Our target was a DUF6171 family protein from Eubacteriales: MKYICKRCMVFQEDEAELLPKIQSYIDTLDNSIKVHETIYQERLQHCENCSDLINGICKHCGCFVLVRAIKRKLHCPHPKLPKW

Our starting binder was an antibody Fv: VH: DVQLQESGPSLVKPSQTLSLTCSVTGDSVFLQSWSWIRKFPGNRLEYMGFVGPLGNPSYNPSLKSRISITRDTSKNQYYLDLNSVTTEDTATYYCANYERDYWGQGTLVTVSA VL: DIVLTQSPATLSVTPGNSVSLSCRASQSVDDYLHWYQQKSHESPRLLIKYISKLESGIPSRFSGSGSGTDFTLSINSVETEDFGMYFCQQSNTTPQTFGGGTKLEIK

The two are predicted to dock like this:
Amino acid sequence: MKYICKRCMVFQEDEAELLPKIQSYIDTLDNSIKVHETIYQERLQHCENCSDLINGICKHCGCFVLVRAIKRKLHCPHPKLPKW
Amino acid sequence: DVQLQESGPSLVKPSQTLSLTCSVTGDSVFLQSWSWIRKFPGNRLEYMGFVGPLGNPSYNPSLKSRISITRDTSKNQYYLDLNSVTTEDTATYYCANYERDYWGQGTLVTVSA
Amino acid sequence: DIVLTQSPATLSVTPGNSVSLSCRASQSVDDYLHWYQQKSHESPRLLIKYISKLESGIPSRFSGSGSGTDFTLSINSVETEDFGMYFCQQSNTTPQTFGGGTKLEIK
Repeated sequence: MKYICKRCMVFQEDEAELLPKIQSYIDTLDNSIKVHETIYQERLQHCENCSDLINGICKHCGCFVLVRAIKRKLHCPHPKLPKW
Repeated sequence: DVQLQESGPSLVKPSQTLSLTCSVTGDSVFLQSWSWIRKFPGNRLEYMGFVGPLGNPSYNPSLKSRISITRDTSKNQYYLDLNSVTTEDTATYYCANYERDYWGQGTLVTVSA
Repeated sequence: DIVLTQSPATLSVTPGNSVSLSCRASQSVDDYLHWYQQKSHESPRLLIKYISKLESGIPSRFSGSGSGTDFTLSINSVETEDFGMYFCQQSNTTPQTFGGGTKLEIK
């Protein structure tokens, strides 16, 4: 079963172009640094339930979780209880 | 690999604006937060502020009204502007990512008449 | 502002011996305490984040401990490459602040 994180895609400015810009960036990344789609959606589902996610940005890393969660070498940045 | 490099003048006169550029390679400025940090003579470090992935800045209150941190995603750069400098702003200025695991080399800026 | 007080200001050690560097916060910084090394003419290098989480590429002889307001950076069997300045930094409370540093030097 695949999930889409709705909170990951809610941005403060509500720009129509912001999500396409994020997707375009992800599409330029080398496949070798990306996790499989199943893992990506599992990571994002954890962010859906996280109180530290605000406007699509995790307060611990200061980046869009849509971008961080696709990168194979990165982990959830929570200092005590990383979710993924 | 992410690399950051500061550029700008090494000498600025009192009352002028100090303007620095950080050039980022190996990743996009667009989607992350990026910081400016300075080191005074005597090894005191000060966190100046950052610009977030939406372009919204956060500043150290001690620098309020004088500081501006901005970015240009098309050039993959971000900037520091510090207005009305005095000799007490003489420091080595560093750019760094928000998580501070990547730093520029630092650039010494001297404020002197 | 949260004041981070590092002690001692200077620590002289013979290579091969172990040392501990102290960082005390004026109020709790929870887990948001980080350690940096800075050698002469270099940029700061992040060693440990969140008290004890060792950064990639940092030798295992470095470790961090503590809680709340009292924190320690330990270097087991100091090597000649370890000499330089060490700073703690808190990111719990705005503005983020750094300690005044400890200079580690050869005895």

The site combined a helical face, including Ile22, Tyr25, Val67 and Arg68, with loops carrying Ile57, Gly62, Phe64, Lys71, Pro79 and Lys80. Antibody residues are marked H: for heavy and L: for light, numbered sequentially along each chain; unprefixed residues are the target's. Every structure and outcome here was computed from modeled complexes, and none was measured. Each round mutated the template, meaning the best design so far.

We began with H:L31F + H:L54T + L:D31V. H:Leu31 lay against Ile22, Tyr25, Phe64 and Val67, H:Leu54 touched Leu18 and Phe64, and L:Asp31 formed a salt bridge with Lys80. The mutant, by prediction, should bind far more avidly, and it became the template. H:Phe31 added Lys21 and a backbone hydrogen bond with Phe64, H:Thr54 met Glu15 and Phe64, and L:Val31 rested on Pro79 and Lys80, while L:Asp30 took over the salt bridge. Fuller hydrophobic packing may have helped, though no mutation was tested alone.

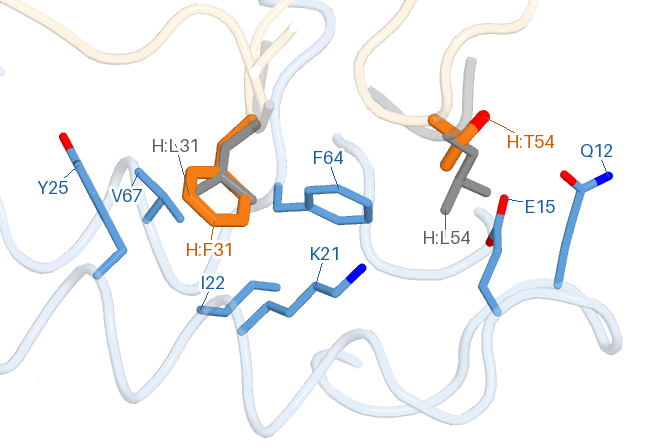
H:L31F and H:L54T near Tyr25, Phe64 and Val67, with old side chains gray, new ones orange and target residues blue. The close-ups each come from a single predicted structure, whose polar contacts are dashed; a bond that most other predictions lack is treated as absent in the text.

Next came H:P53Q + H:Y98N + L:Y50V. H:Pro53 sat on Ile57, Gly62 and Phe64, H:Tyr98 on Cys61 and Gly62, and L:Tyr50 on Pro79. These mutations made predicted binding much weaker. The complex could not be modeled reliably, so we could only suspect that losing these rings cost packing.

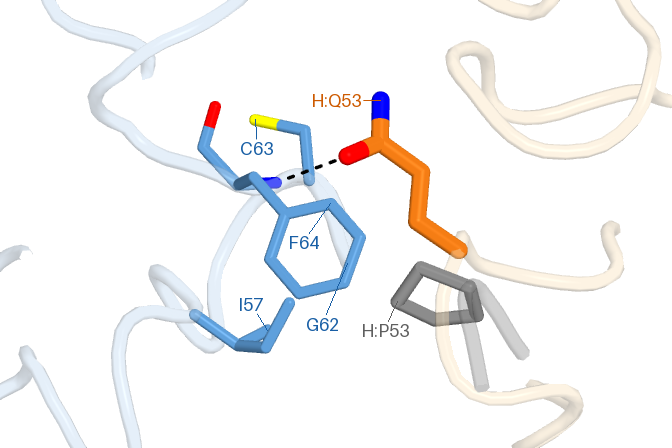
H:P53Q beside Ile57, Gly62 and Phe64.

H:D27W replaced an aspartate that hydrogen-bonded to Tyr25 and paired with Lys71. One would expect this variant to bind far more weakly than the template. The tryptophan found no lasting partner and the antibody shifted, plausibly because a bulky, neutral ring could not replace the carboxylate.

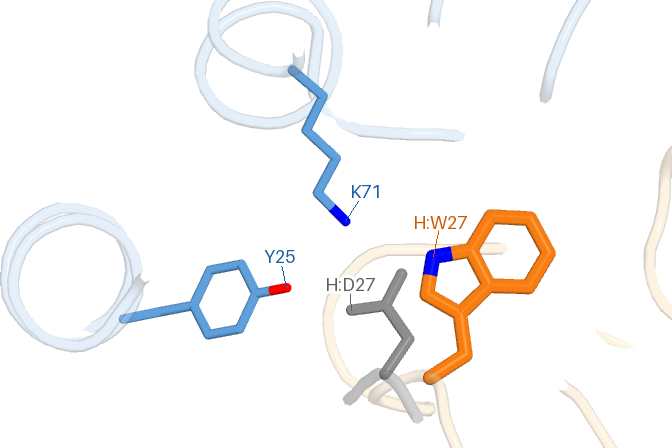
H:D27W with Tyr25 and Lys71.

L:Y50E changed the tyrosine resting on Pro79. Here we'd expect binding much weaker than the template's. Glutamate still touched Pro79, so the contacts alone did not explain the drop, although aromatic rings often pack well against proline.

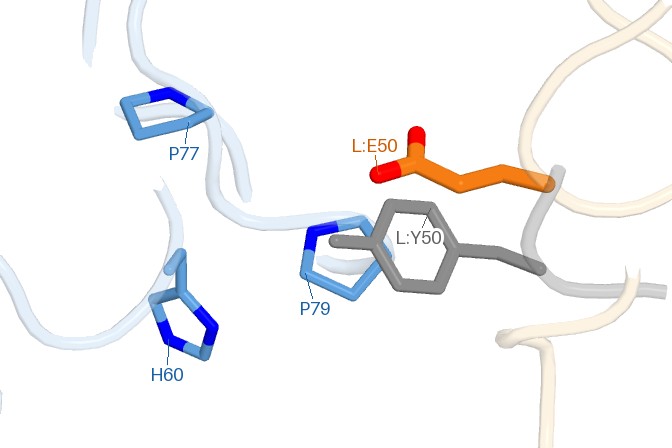
L:Y50E near His60, Pro77 and Pro79.

Then L:D30G removed the aspartate paired with Lys80. The mutant should bind less avidly, according to the model. Glycine made no stable contact, suggesting that the salt bridge had been contributing.

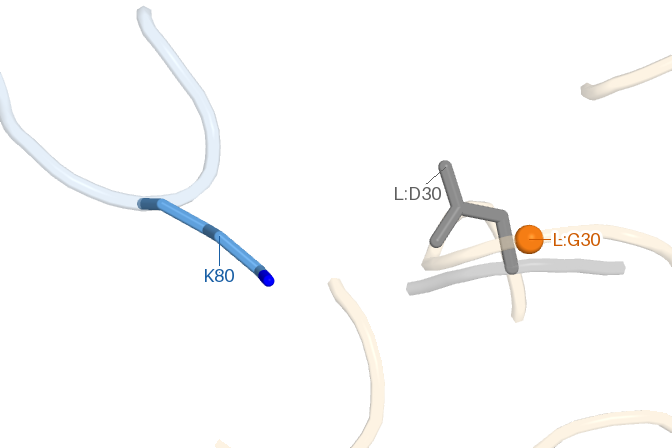
L:D30G opposite Lys80.

With H:D27R we returned to the partner of Tyr25 and Lys71. This made computed binding far weaker. The antibody docked differently, with arginine merely grazing Gln45. A positive charge facing Lys71 was presumably unwelcome, and again the aspartate's bonds were gone.

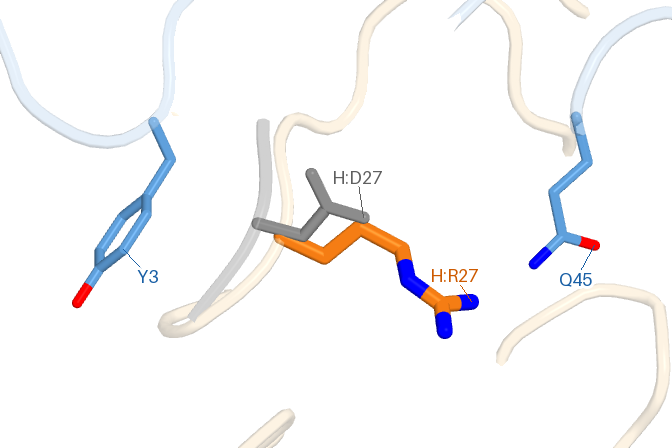
H:D27R with Tyr3 and Gln45, the old binder superimposed on the new pose.

H:G52D put a side chain where glycine had made no regular contact. One would expect this variant to bind more tightly, and it became the template. H:Asp52 leaned on Ile57, H:Pro53 reached Cys63 and H:Thr54 reached Gln12, while L:Tyr32 left His60. No salt bridge appeared, so the gain may have come from better seating of the loop.

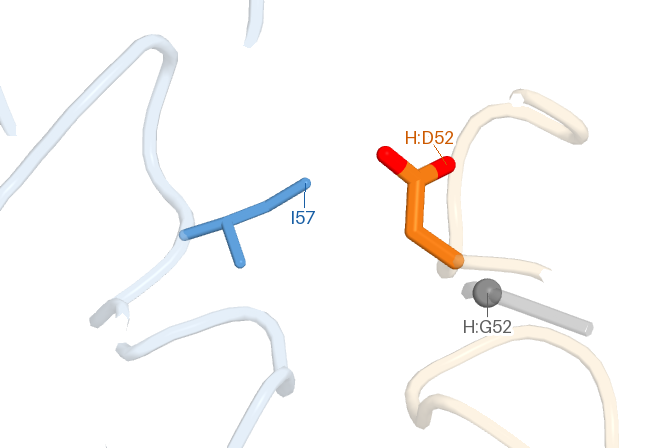
H:G52D next to Ile57.

The following round was H:D27E + H:Y98V + L:V31I. H:Asp27 held Tyr25 and Lys71; H:Tyr98 covered Cys61 and Gly62 and now hydrogen-bonded to the Lys59 backbone; L:Val31 touched Pro79 and Lys80. We'd expect binding far weaker than the template's. Isoleucine kept valine's contacts, but glutamate only brushed Lys71 and H:Val98 lost hold of the target, making the heavy-chain mutations the likelier causes.

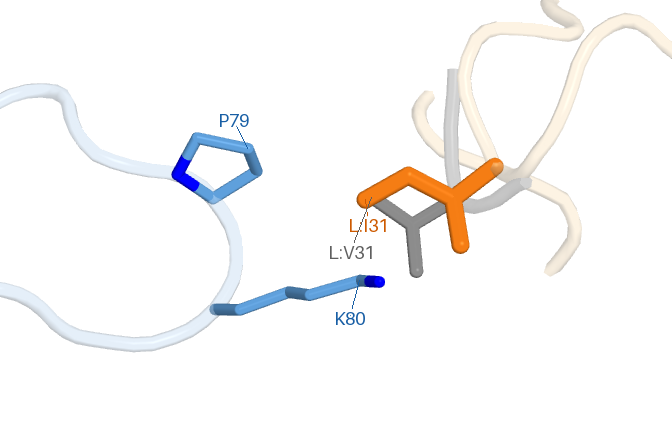
L:V31I against Pro79 and Lys80.

In H:F31L + H:E99R + L:N92Y, the phenylalanine had spanned the patch around Tyr25 and Phe64, the glutamate had touched Cys61 and paired with Arg68, and the asparagine had no settled partner. This mutant should, by prediction, bind far less avidly. No trustworthy arrangement emerged. Placing arginine opposite Arg68 was one plausible cause, but it was not isolated.

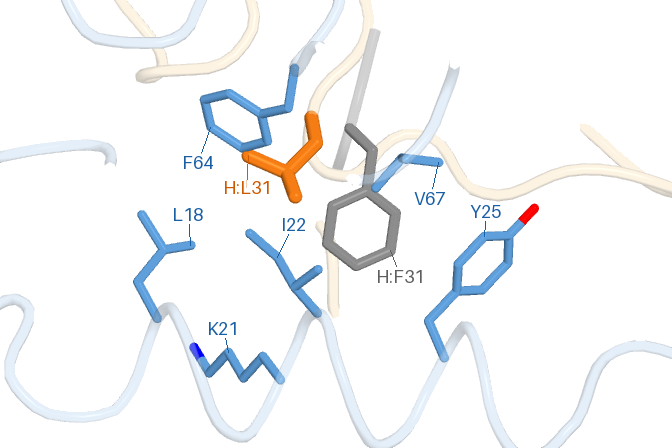
H:F31L near Ile22, Tyr25 and Phe64, the variant overlaid on the earlier design's pose.

We moved to H:F30Y + H:F31M + H:Y98L. H:Phe30 contacted Leu18, Lys21 and Phe64, H:Phe31 filled the neighboring patch, and H:Tyr98 lay along Lys59, Cys61 and Gly62. The combination made modeled binding much weaker. The docking was too uncertain to give contacts, though leucine could not have supplied tyrosine's side-chain hydrogen bond.

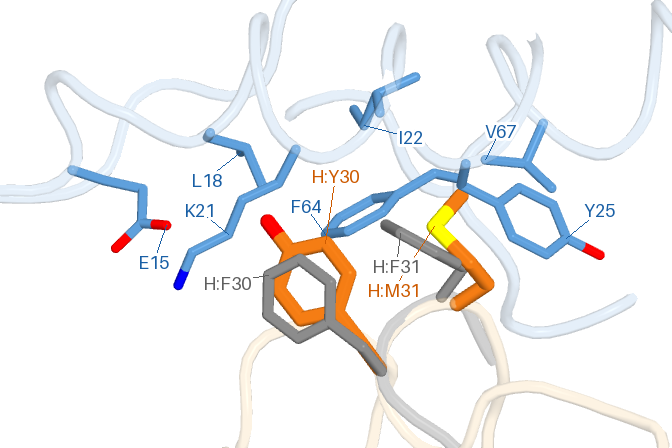
H:F31M and H:F30Y near Leu18, Tyr25 and Phe64, the variant overlaid on the earlier design's pose.

L:D30K + L:V31G + L:Y50N altered the light-chain residues that gripped Lys80, Pro79 or both. One would expect the variant to bind far more weakly. Asparagine stayed on Pro79, but lysine and glycine disengaged. H:Asn56 gained a hydrogen bond to Gln12 and L:Tyr32 regained His60, which apparently could not offset the lost packing and reversed charge.

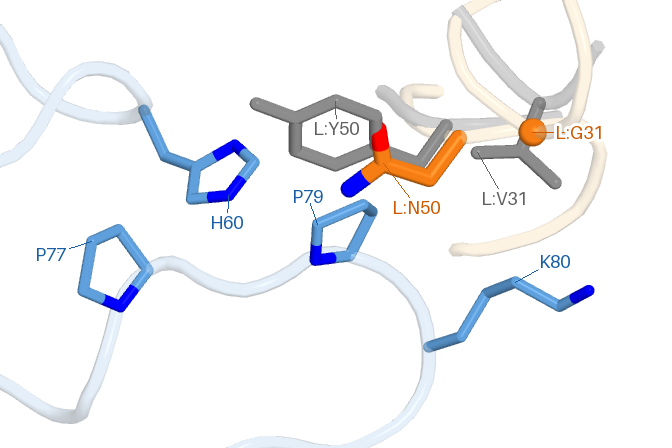
L:Y50N and L:V31G near Pro79 and Lys80.

H:S33H enlarged a serine that nestled against Gly62, bonding to its backbone through both main chain and side chain. We'd expect binding much weaker than the template's. Histidine kept a hydrogen bond to Gly62, but the main-chain bond vanished, as did that between H:Phe31 and Phe64. The larger ring probably pushed the backbones apart.

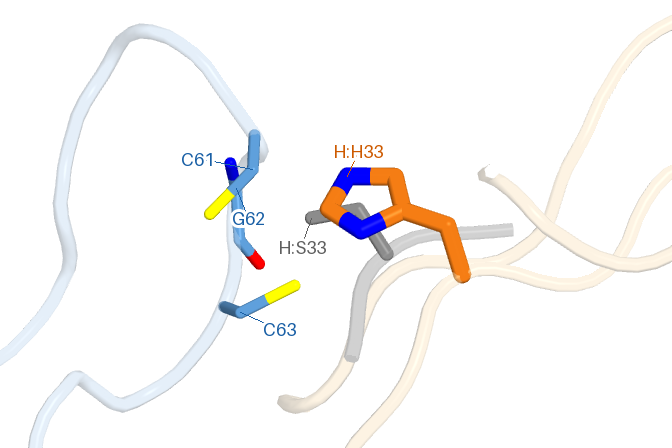
H:S33H beside Cys61, Gly62 and Cys63.

Then came H:F31Y + H:T54Y + L:Y50E. H:Phe31 occupied the Tyr25 and Phe64 patch, H:Thr54 touched Gln12 and Phe64, and L:Tyr50 lay on Pro79. The mutant should bind more avidly, by prediction, and it became the template. H:Tyr31 gave up Lys21 and Ile22 but hydrogen-bonded to Lys71. H:Tyr54 spread across Phe11, Gln12, Asn55, Ile57 and Phe64, bonding to the backbones of Gln12 and Asn55. L:Glu50 remained on Pro79. Since L:Y50E alone had fared badly, either the tyrosines outweighed it or its effect depended on the surrounding mutations.

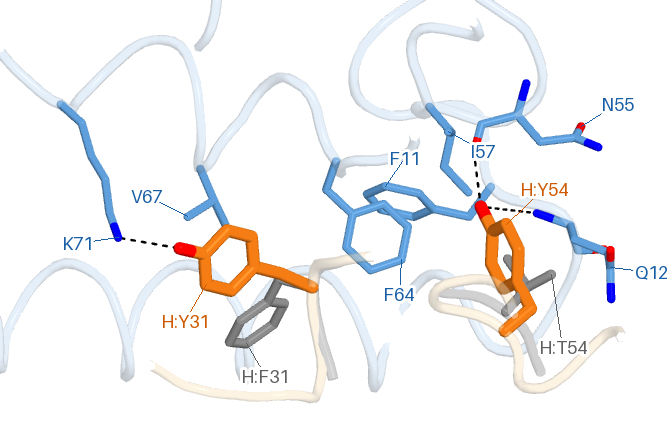
H:T54Y and H:F31Y among Phe11, Gln12, Asn55, Phe64 and Lys71.

H:D27L + H:Y54S + H:N56T replaced the partner of Tyr25 and Lys71, that broadly packed tyrosine, and an asparagine bonded to Gln12. These made predicted binding far weaker. Threonine preserved the Gln12 bond, but leucine lost contact and serine only skimmed its neighbors, so positions 27 and 54 were the natural suspects.

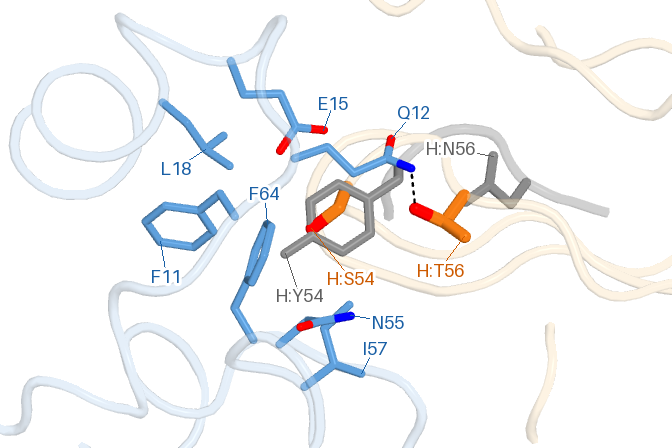
H:Y54S and H:N56T near Gln12, Ile57 and Phe64.

L:E50D shortened the glutamate on Pro79. One would expect this variant to bind about as tightly as the template, which we kept. Aspartate also touched Pro79, suggesting that the acid's length mattered little.

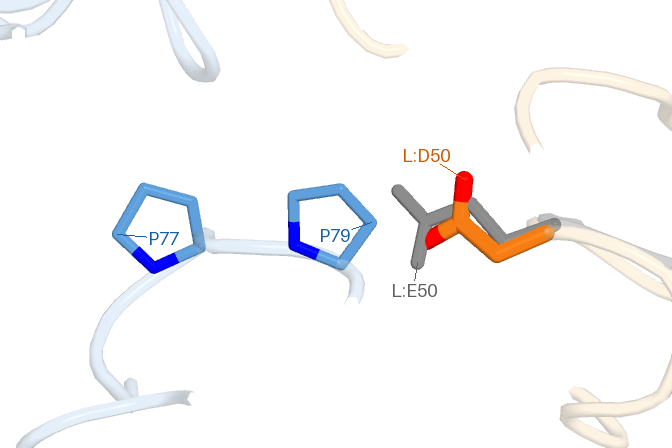
L:E50D near Pro77 and Pro79.

In H:S28L + H:Q32E + H:Y54L, the serine had touched Tyr25, the glutamine Cys63, and the tyrosine the surface from Phe11 to Phe64. We'd expect binding on par with the template's, so the template stayed. H:Leu28 and H:Glu32 kept the same partners, while H:Leu54 covered tyrosine's footprint plus Glu15, without its hydrogen bonds. Packing may have mattered more there than those bonds, unless the other mutations compensated.

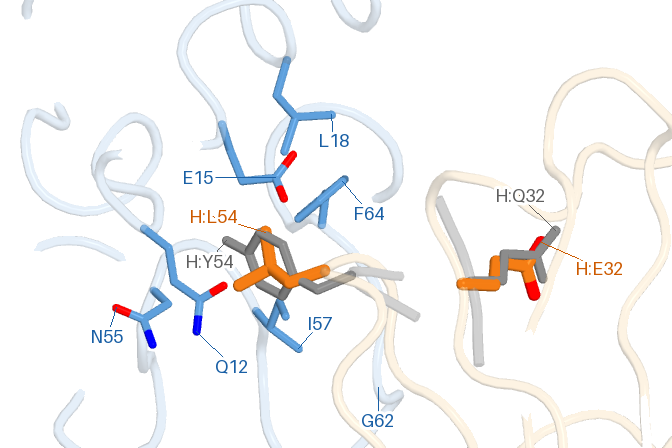
H:Y54L and H:Q32E near Gln12, Ile57, Gly62 and Phe64.

H:Y31L + H:Y54L + L:K53R changed the tyrosine on Tyr25, Phe64, Val67 and Lys71, the tyrosine by Gln12 and Asn55, and a lysine bonded to the Pro79 backbone. The mutant should bind less avidly in our prediction. H:Leu31 retained only Tyr25, H:Asp27 lost both its bonds, and the arginine disengaged. H:Leu54 still packed broadly and had seemed tolerable before, which pointed toward the other mutations.

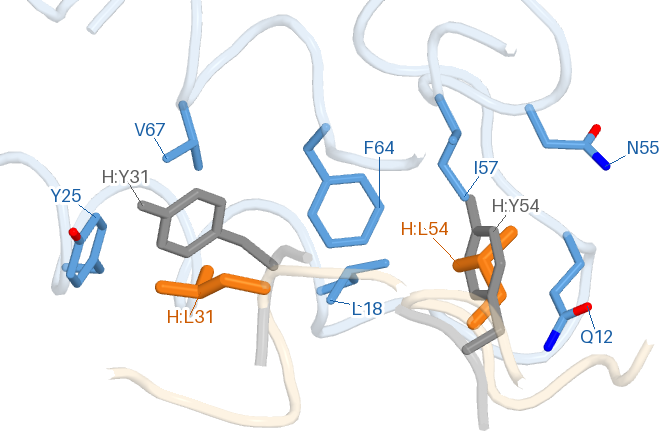
H:Y54L and H:Y31L near Tyr25, Asn55, Ile57 and Phe64.

The best design was therefore the one from the H:F31Y + H:T54Y + L:Y50E round. Relative to the start it carried H:L31Y + H:G52D + H:L54Y + L:D31V + L:Y50E, with a confidently modeled interface and far stronger predicted binding.

Its sequence was: VH: DVQLQESGPSLVKPSQTLSLTCSVTGDSVFYQSWSWIRKFPGNRLEYMGFVDPYGNPSYNPSLKSRISITRDTSKNQYYLDLNSVTTEDTATYYCANYERDYWGQGTLVTVSA VL: DIVLTQSPATLSVTPGNSVSLSCRASQSVDVYLHWYQQKSHESPRLLIKEISKLESGIPSRFSGSGSGTDFTLSINSVETEDFGMYFCQQSNTTPQTFGGGTKLEIK

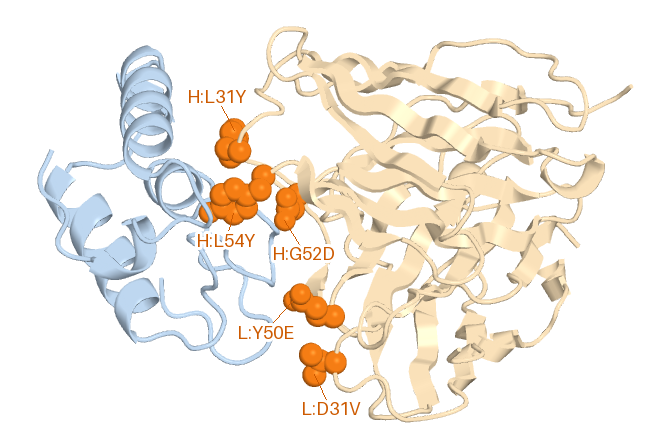
The final complex, target pale blue and binder pale orange, with side chains that differ from the start as orange spheres.

So what did this target want? The predictions favored an aromatic at H:31 over Tyr25, Phe64 and Val67, and broad packing at H:54, from tyrosine or perhaps leucine, toward Gln12, Ile57 and Phe64. They favored a small serine at H:33, letting the backbones meet at Gly62, and aspartate over glycine at H:52, although its Ile57 contact did not persist in the final model.

They also favored acids facing the target's positive charges: H:Asp27 at Lys71, L:Asp30 at Lys80 and, less directly tested, H:Glu99 at Arg68. H:Tyr98 and L:Val31 looked worth keeping, though they were only changed in combinations, and the preference at L:50 remained unsettled. What the predictions disfavored was replacing H:Asp27, removing or reversing those charges, crowding Gly62, and shrinking the side chains that covered the hydrophobic surface until they lost touch with it.